# Mutating an antibody Fv against a DUF2541 family protein

The target is a DUF2541 family protein from Mesorhizobium: MKRRTTGLITVLAVLAGAAWPAAAESYGKSALSGQEIYIFRDVSLNADCSSAGANDVRIIAGPSHGKVRLVHAKIYTGFAKSNERWKCNAHKVDGIKGLYRSNPGYKGRDQVTFSVHTYMGNAHQAVVSIDVQ

The starting antibody Fv is: VH: QITLKESGPTLVKPTQTLTLTCTVSGFSLDDYWFNWIRQPPGKALEWLGVIWPGDYKEYNAAFMSRLTITKDNSKNQVVLTMNNMDPVDTATYYCARQDYWDFNTGLDYWGQGTLVTVSS VL: DIQMTQSPSSLSASVGDRVTITCKASQDIDTDLAWYQQKPGKAPKLLIYDAKTRYTGVPDRFSGSGYGTDFTFTISSLQPEDIATYFCQQYDKLTFTFGQGTKLEIK

In silico complex, binder last:
């Protein structure tokens, strides 16, 4: 179970040459109908908080009842204290935001799957379940 | 039900140390940033500091020599310690959470606040 | 520190009026700005985050806009229960900072 856990949501930087077995990470978000909300972020950082390269982020499934846009922005991270990058949480770094908006008037569940490929060839997925109210 | 509750109210003499405890329920401390904010009577809110799930912390530079923020996950508590209190530190003190991975949500839940009075 | 300057400091308006409050940041904060409502003796309540996104349960008469340094909070049709002090807050850079507040009263 990977519901908004500290170590998974913002920690995507993997050392060059390491292959991760891809498993879908999953978490939930709540939204008001028609409201744009921040549902996904991705960063790639060296231990000194500098950029480790651009990741390829794609939407590979959903949404069924809304739209998602990906935006380059400076964002806060959420590395776990066991990660060497945990100090990077204190300031914004370059990253990618995923922004979701339901269709007007829709209430119910929606889901979005993001795929992240690092320039070093590692991959993972994030499955975001959205409760639209 | 999500709640945050500050200990107190507290009377403190000048130079003494203030300790405030924020007890939380309905969510995990590991999923949120925790902020301490104060509001002197009739004045603006002042941010004091924050603690992250990884026990990383940052303090407002104006107070950092006197502040310590800690947490105890087993007790669902976040603790503020402020040394060398002065009458100008009289204020209502709030703990507030911020969505750890959605930092754009602002401070979505606040405690009710606790009055701290510093006087001889 | 990033200074947040609100205008006006106080405001008096009639029920049904459109109310506008502004907040200016001393440096670029992108959209990392929130608006809070605080009634006397109560903790602030989050209304708007990310400059324009209404928090869950907030009526649609409340809105926000802006980017960079200039931000606007609007109540499209003032209601009696909207009497409060309103604060902006930046959370782009630590130390987080608040505007001085705008006290809103009904005529």

Every structure and outcome here is a computed prediction, and none has been confirmed by experiment.

1. We begin in CDR-H3, numbering sequentially along the heavy (H:) and light (L:) chains and leaving target residues unprefixed. The mutations are Y to I at position H:100, W to F at H:101, D to S at H:102 and F to D at H:103. The starting antibody has no reliable placement on the target, so its contacts are unknown. So, this variant versus the start: they are predicted to bind about the same. The placement remains uncertain, and we keep the start.

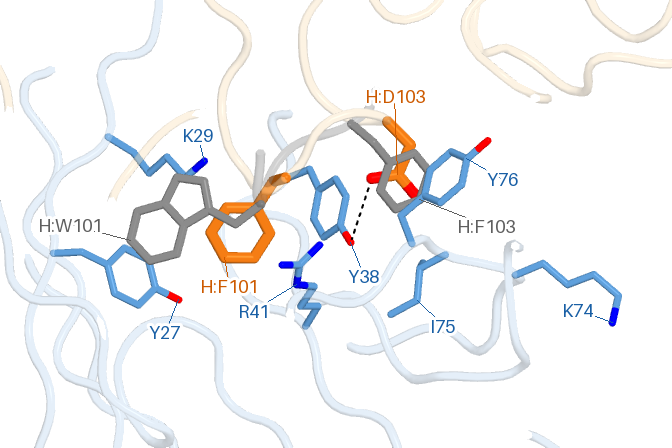
W to F at H:101 and F to D at H:103, with old side chains gray, new ones orange, and target residues including Y27, Y38 and R41 blue. Each close-up shows one of several predicted models, with close polar atoms joined by dashes; the text follows the consensus of the predictions, so the two can differ.

2. Next come D to E at position H:102, D to F at L:30, Y to N at L:49 and F to R at L:96, again with no known contacts. A note on this set: predicted binding goes down. With neither design reliably placed, contacts cannot tell us why.

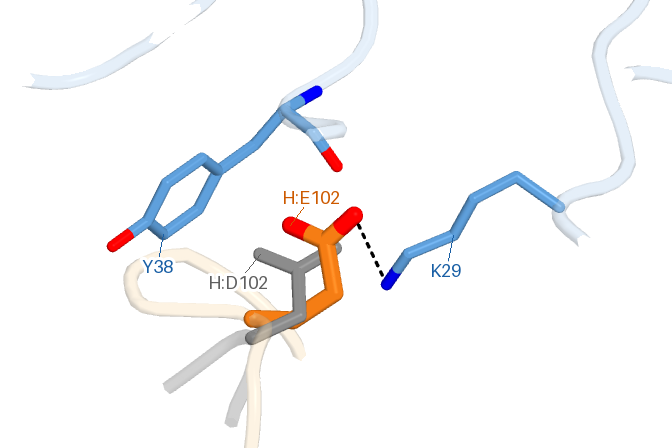
D to E at H:102, with target K29 and Y38.

3. Consider W to F at position H:33, which shrinks a CDR-H1 ring whose partners are unknown. It tends to worsen predicted binding. There is still no dependable complex to explain the result.

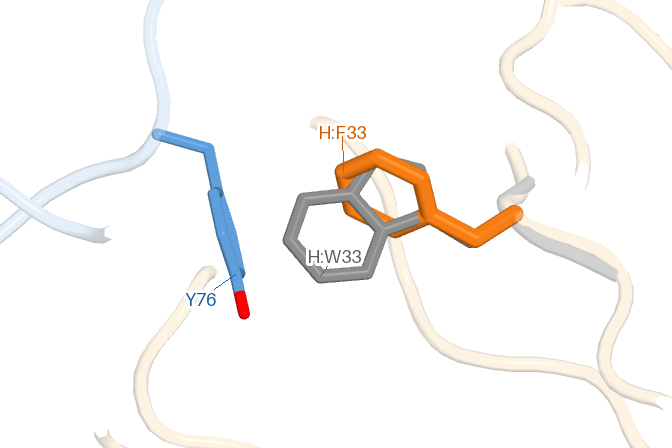
W to F at H:33, with target Y76.

4. Still working from the start, we take W to L at position H:52, G to V at H:54, W to S at H:101 and K to N at L:93. Due to these mutations, the modelled interaction is reinforced, and we carry them forward. Now we can read contacts. In CDR-H2, H:L52 rests on target A90 and H:V54 on target W86, both helical residues. H:S101 grazes target R41, and the L:N93 backbone hydrogen-bonds to target Y76. Removing bulky tryptophans may let the loops settle, though no single mutation can take the credit.

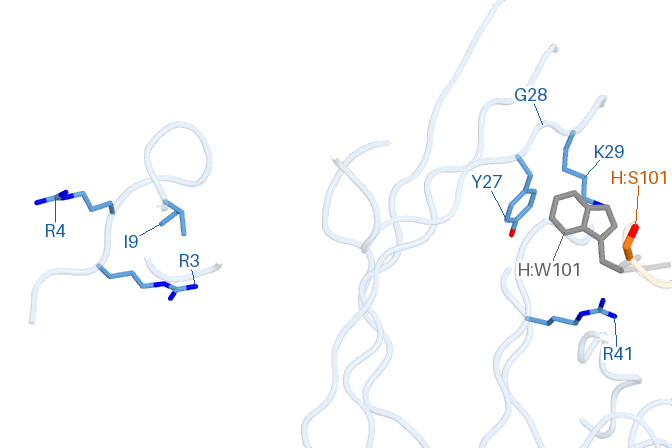
W to S at H:101, with target residues including Y27, K29 and R41.

5. This step makes W to Y at position H:33, L to T at H:52 and Y to H at L:49. H:W33 lies against target Y76 and H:L52 against target A90, while framework residue L:Y49 has no stable partner. So, this variant versus the best design so far: it is predicted to bind more weakly. Its placement becomes uncertain. Threonine may cover the nonpolar A90 less well, but the other mutations could also be responsible.

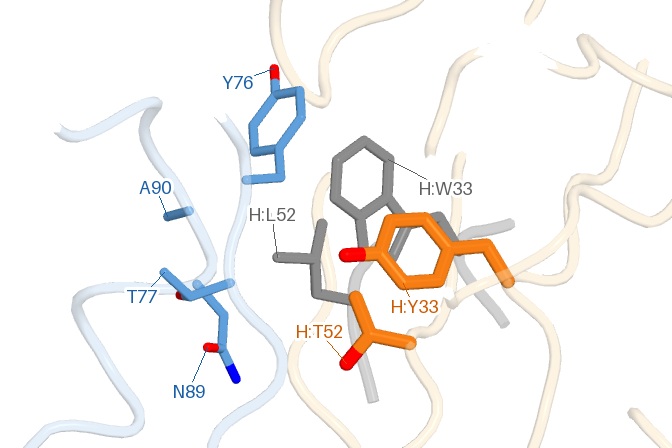
W to Y at H:33 and L to T at H:52, with target Y76, T77, N89 and A90.

6. Now we have Y to M at position H:56, F to R at H:103 and L to F at L:94. H:Y56 and L:L94 both touch target A90, and L:L94 also meets target Y76 through packing and a backbone hydrogen bond. H:F103 nestles among target Y27, K29, Y38, I39, F40 and R41. A note on this combination: predicted binding goes down sharply. No reliable complex remains. Arginine probably suits that strand surface poorly, since it is partly hydrophobic and already carries positive charges, but this step does not isolate it.

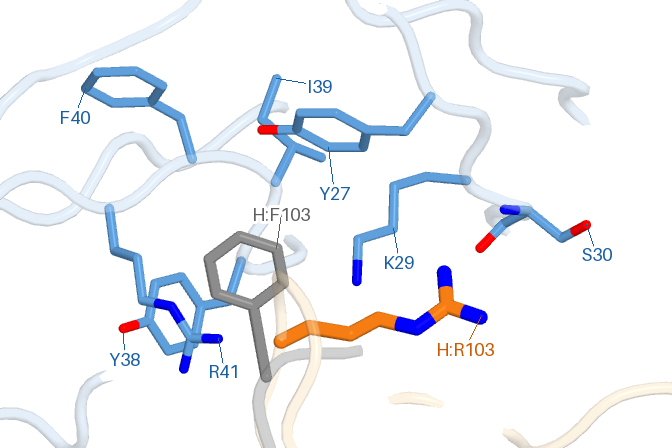
F to R at H:103, with target residues including Y27, Y38, F40 and R41.

7. Consider Y to D at position L:91, in CDR-L3, where the backbone hydrogen-bonds to target Y76. This tends to worsen predicted binding, and the placement is again unclear. Aspartate has the same backbone, so the tyrosine ring may matter by supporting the loop's shape.

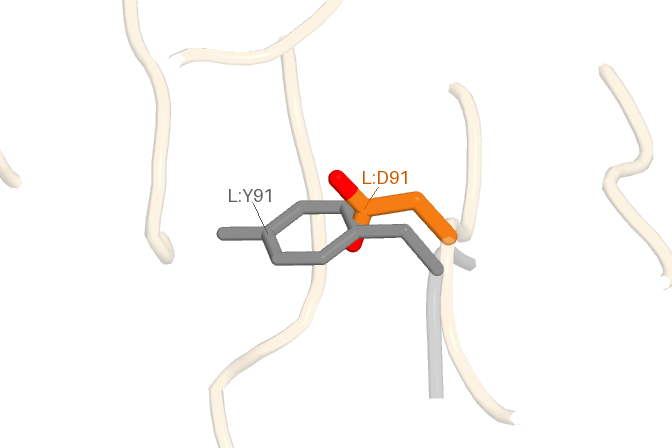
Y to D at L:91, with no target residue near enough to draw.

8. Here the mutations are W to F at position H:33, T to R at H:105 and G to A at H:106. H:W33 touches target Y76, and the two CDR-H3 residues have no regular partners. Due to this trio, the predicted interaction is greatly reinforced, and we keep it. The antibody shifts. H:R105 lies along target Y76 and hydrogen-bonds to the backbone of target T77 and N89, while H:A106 stays unengaged. H:F33 and H:Y100 meet target N89. Hydrogen bonds appear from H:E58 to target H91 and from L:K52 to the backbone of target E36, although H:D102 loses its salt bridge with target K29. Arginine's reach and hydrogen-bond donors plausibly help. The same H:33 mutation hurt in step 3, so either its effect depends on context or its companions outweigh it.

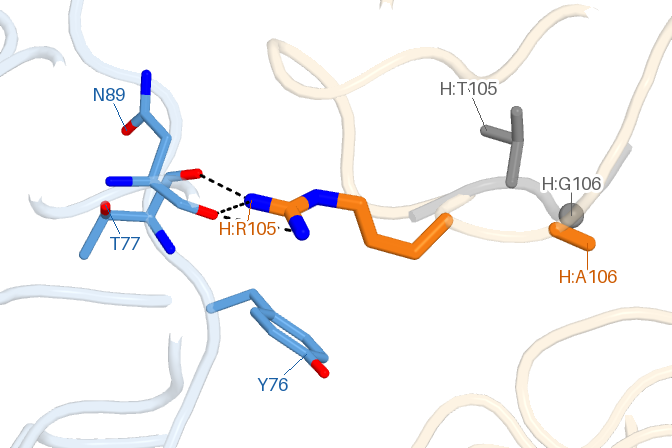
T to R at H:105 and G to A at H:106, with target Y76, T77 and N89.

9. D to K at position L:30 reverses a CDR-L1 charge that forms a salt bridge with target K97. So, the lysine variant versus the best design so far: they are expected to bind about equally. The bridge disappears, as do the H:Y100 contact with target N89 and backbone hydrogen bonds from L:G64 and L:D92. The bridge seems dispensable, perhaps because water competes for those charges. We retain aspartate.

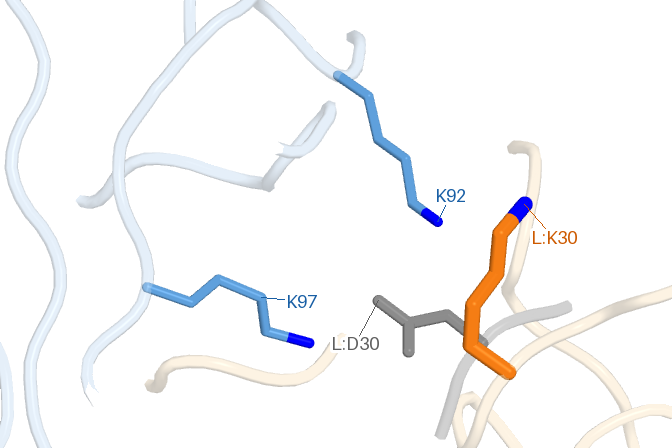
D to K at L:30, with target K92 and K97.

10. F to D at position H:103 replaces the ring sitting among target Y27, K29 and Y38 through R41. A note on this mutation: computed binding drops steeply. The antibody can no longer be placed with confidence. Despite the nearby positive charges, this patch apparently needs nonpolar packing. Step 1 included the same mutation without a net penalty, probably because there was no settled interface to lose.

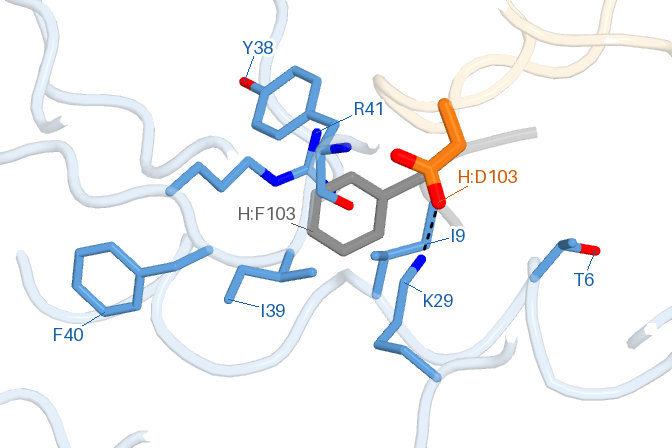
F to D at H:103, with target residues including K29, Y38, I39, F40 and R41.

11. Consider Y to F at position H:100, I to P at L:29 and L to I at L:94. The old residues respectively touch target N89, brush K92 and rest on A90. Together the mutations tend to worsen predicted binding. H:F100 only skims the target, L:P29 still brushes K92, and L:I94 moves to target H91. H:D102 regains its salt bridge, while L:D30 loses its own and L:K52 loses its bond to target E36. Looser packing or a loop strained by proline could be the cause.

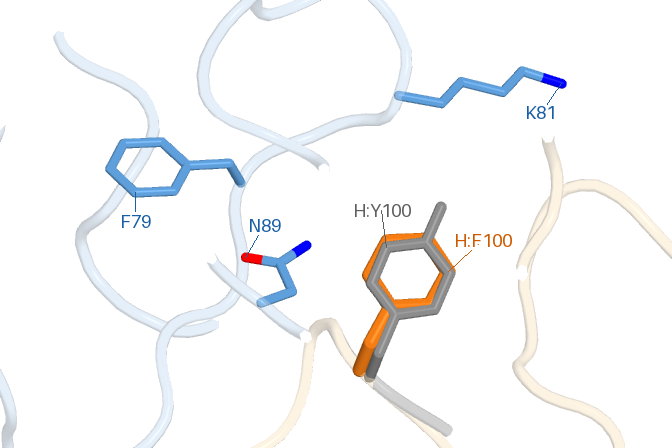
Y to F at H:100, with target F79, K81 and N89.

12. We turn to L to I at position H:52, Y to L at L:49, D to I at L:50 and L to F at L:94. H:L52 spans target W86 and A90, L:Y49 grazes target K29, L:D50 touches target Y38, and L:L94 meets A90. Due to these mutations, the modelled interaction is severely undermined. H:I52 keeps only W86 and L:L49 disengages, while L:I50 and L:F94 retain the old partners. L:K52 and L:G64 lose contacts with target Q35. Several small losses may add up, but they do not clearly explain so large a drop.

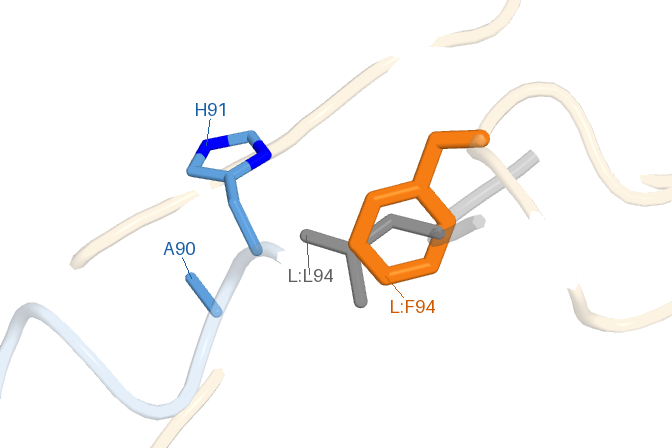
L to F at L:94, with target A90 and H91.

13. S to F at position H:101 enlarges a residue whose backbone hydrogen-bonds to target R41. So, this variant versus the best design so far: it is predicted to bind more weakly. The bond survives, and the ring even adds packing against target A80, so the contacts do not explain the loss. Bulk here may constrain the loop.

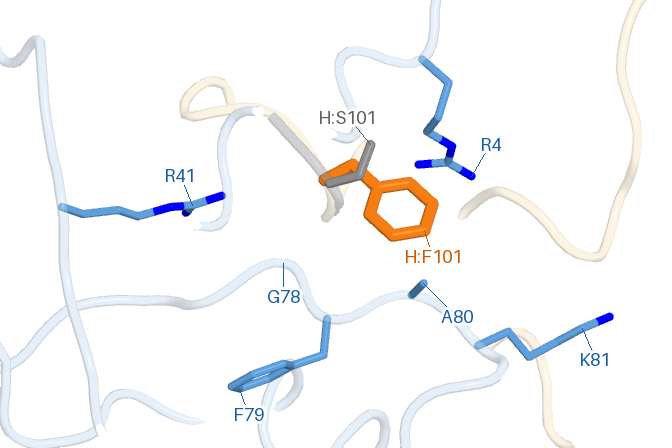
S to F at H:101, with target residues including R41, F79 and A80.

14. D to Y at position H:108 alters a CDR-H3 residue with no consistent target contact. A note on this mutation: predicted binding goes up, and we carry it forward. The tyrosine does not engage the target either. Instead, H:Y100 moves from target N89 onto the loop residues G78, F79 and A80, while L:D50 leaves target Y38 and L:K52 loses its bond to target E36. The benefit is probably indirect, through a reshaped CDR-H3.

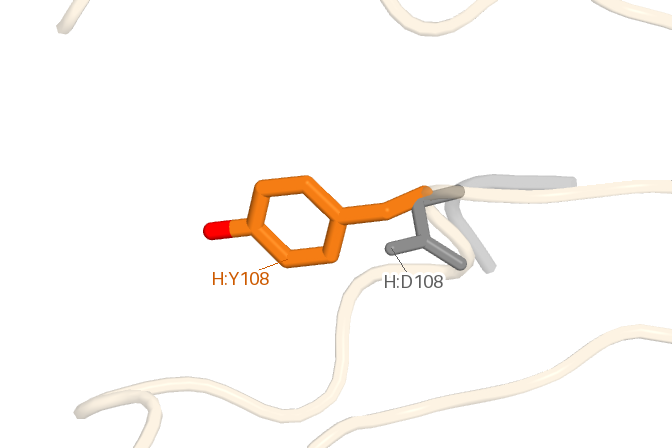
D to Y at H:108, with no target residue near enough to draw.

15. Consider F to D at position H:103 in this new background, where the ring still contacts target Y27, K29 and Y38 through R41. It greatly worsens predicted binding, and no trustworthy placement remains. As in step 10, a short, charged side chain seems unable to replace the ring's broad packing.

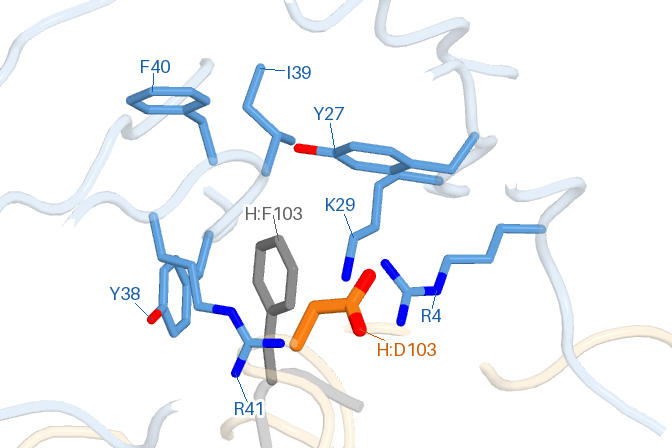
F to D at H:103, with target residues including Y27, K29, Y38 and R41.

16. V to G at position H:54 removes the side chain resting on target W86 and restores the starting residue. With this reversal, the predicted interaction is essentially undisturbed. Glycine only brushes W86, which suggests that valine's packing adds little in this background. We keep valine.

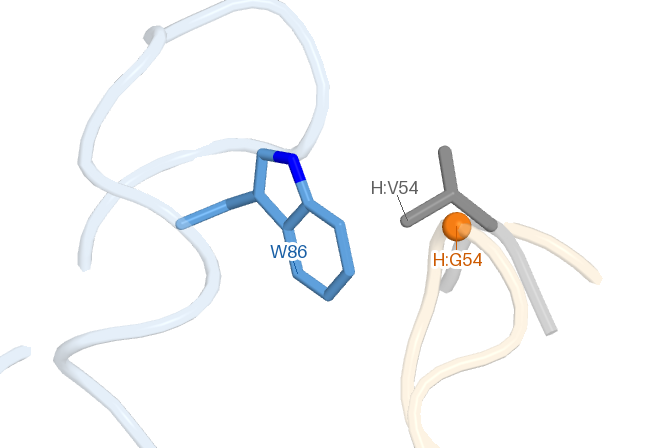
V to G at H:54, with target W86.

17. This step combines R to Q at position H:105, T to N at L:31, Y to M at L:49 and R to K at L:54. H:R105 engages target Y76, T77 and N89, though it sits near the like charge of target R41. L:T31 grazes target K97, L:Y49 has no stable partner, and L:R54 touches target L32 and hydrogen-bonds to target Q133. So, this variant versus the best design so far: it is predicted to bind far more weakly. The antibody shifts, and H:Q105 keeps Y76 without the hydrogen bonds. L:K54 only skims target L32 and Q35, while contacts at L:31 and L:49 are unchanged. H:Y100 leaves target F79 and A80, and H:D102 loses its backbone bond to R41. Losing the arginines' hydrogen bonds probably outweighs any relief of repulsion.

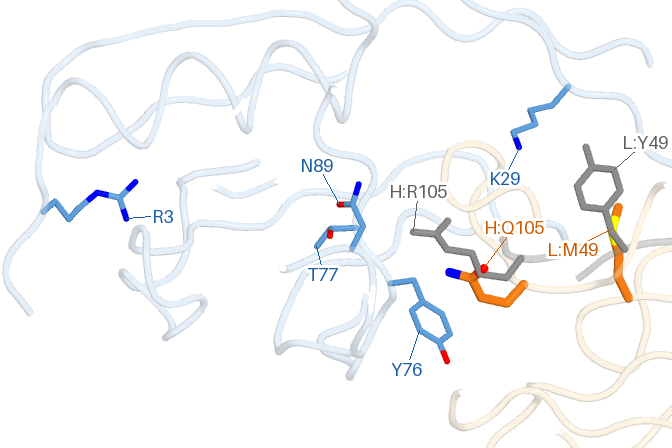
R to Q at H:105 and Y to M at L:49, with target residues including K29, Y76, T77 and N89.

The best design overall comes from step 14 and includes the mutations of steps 4 and 8. It is predicted to bind far better than the start, with moderate confidence in its interface: VH: QITLKESGPTLVKPTQTLTLTCTVSGFSLDDYFFNWIRQPPGKALEWLGVILPVDYKEYNAAFMSRLTITKDNSKNQVVLTMNNMDPVDTATYYCARQDYSDFNRALYYWGQGTLVTVSS VL: DIQMTQSPSSLSASVGDRVTITCKASQDIDTDLAWYQQKPGKAPKLLIYDAKTRYTGVPDRFSGSGYGTDFTFTISSLQPEDIATYFCQQYDNLTFTFGQGTKLEIK

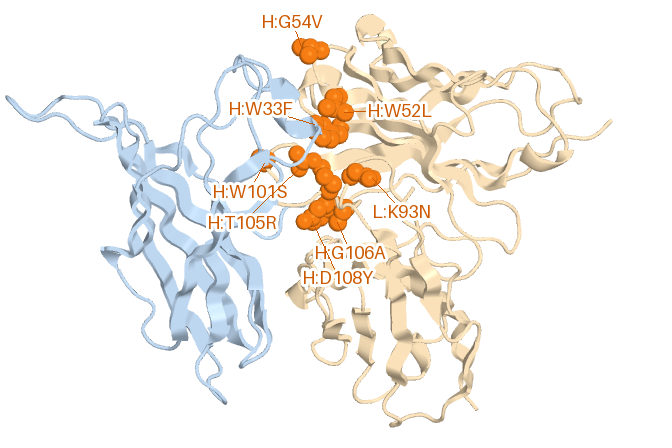
The whole final complex, with the target pale blue, the binder pale orange, and side chains that differ from the start as orange spheres.

What does this target want from a binder? Most clearly, the predictions favor a hydrophobic ring at H:103, against the strands carrying target Y27 and Y38 through R41. They also favor arginine at H:105, reaching the backbone of target T77 and N89, arginine at L:54 near target Q133, and leucines at H:52 and L:94 against target A90, although those preferences come from grouped mutations. In the favored model, H:Y100 covers target G78 through A80, apparently helped by tyrosine at H:108, and the backbone of L:91 through L:93 holds target Y76.

The predictions argue against charge at H:103, a bulky ring in place of serine at H:101, and aspartate at L:91. They are more forgiving at L:30 and H:54, where a visible contact can be given up at little predicted cost.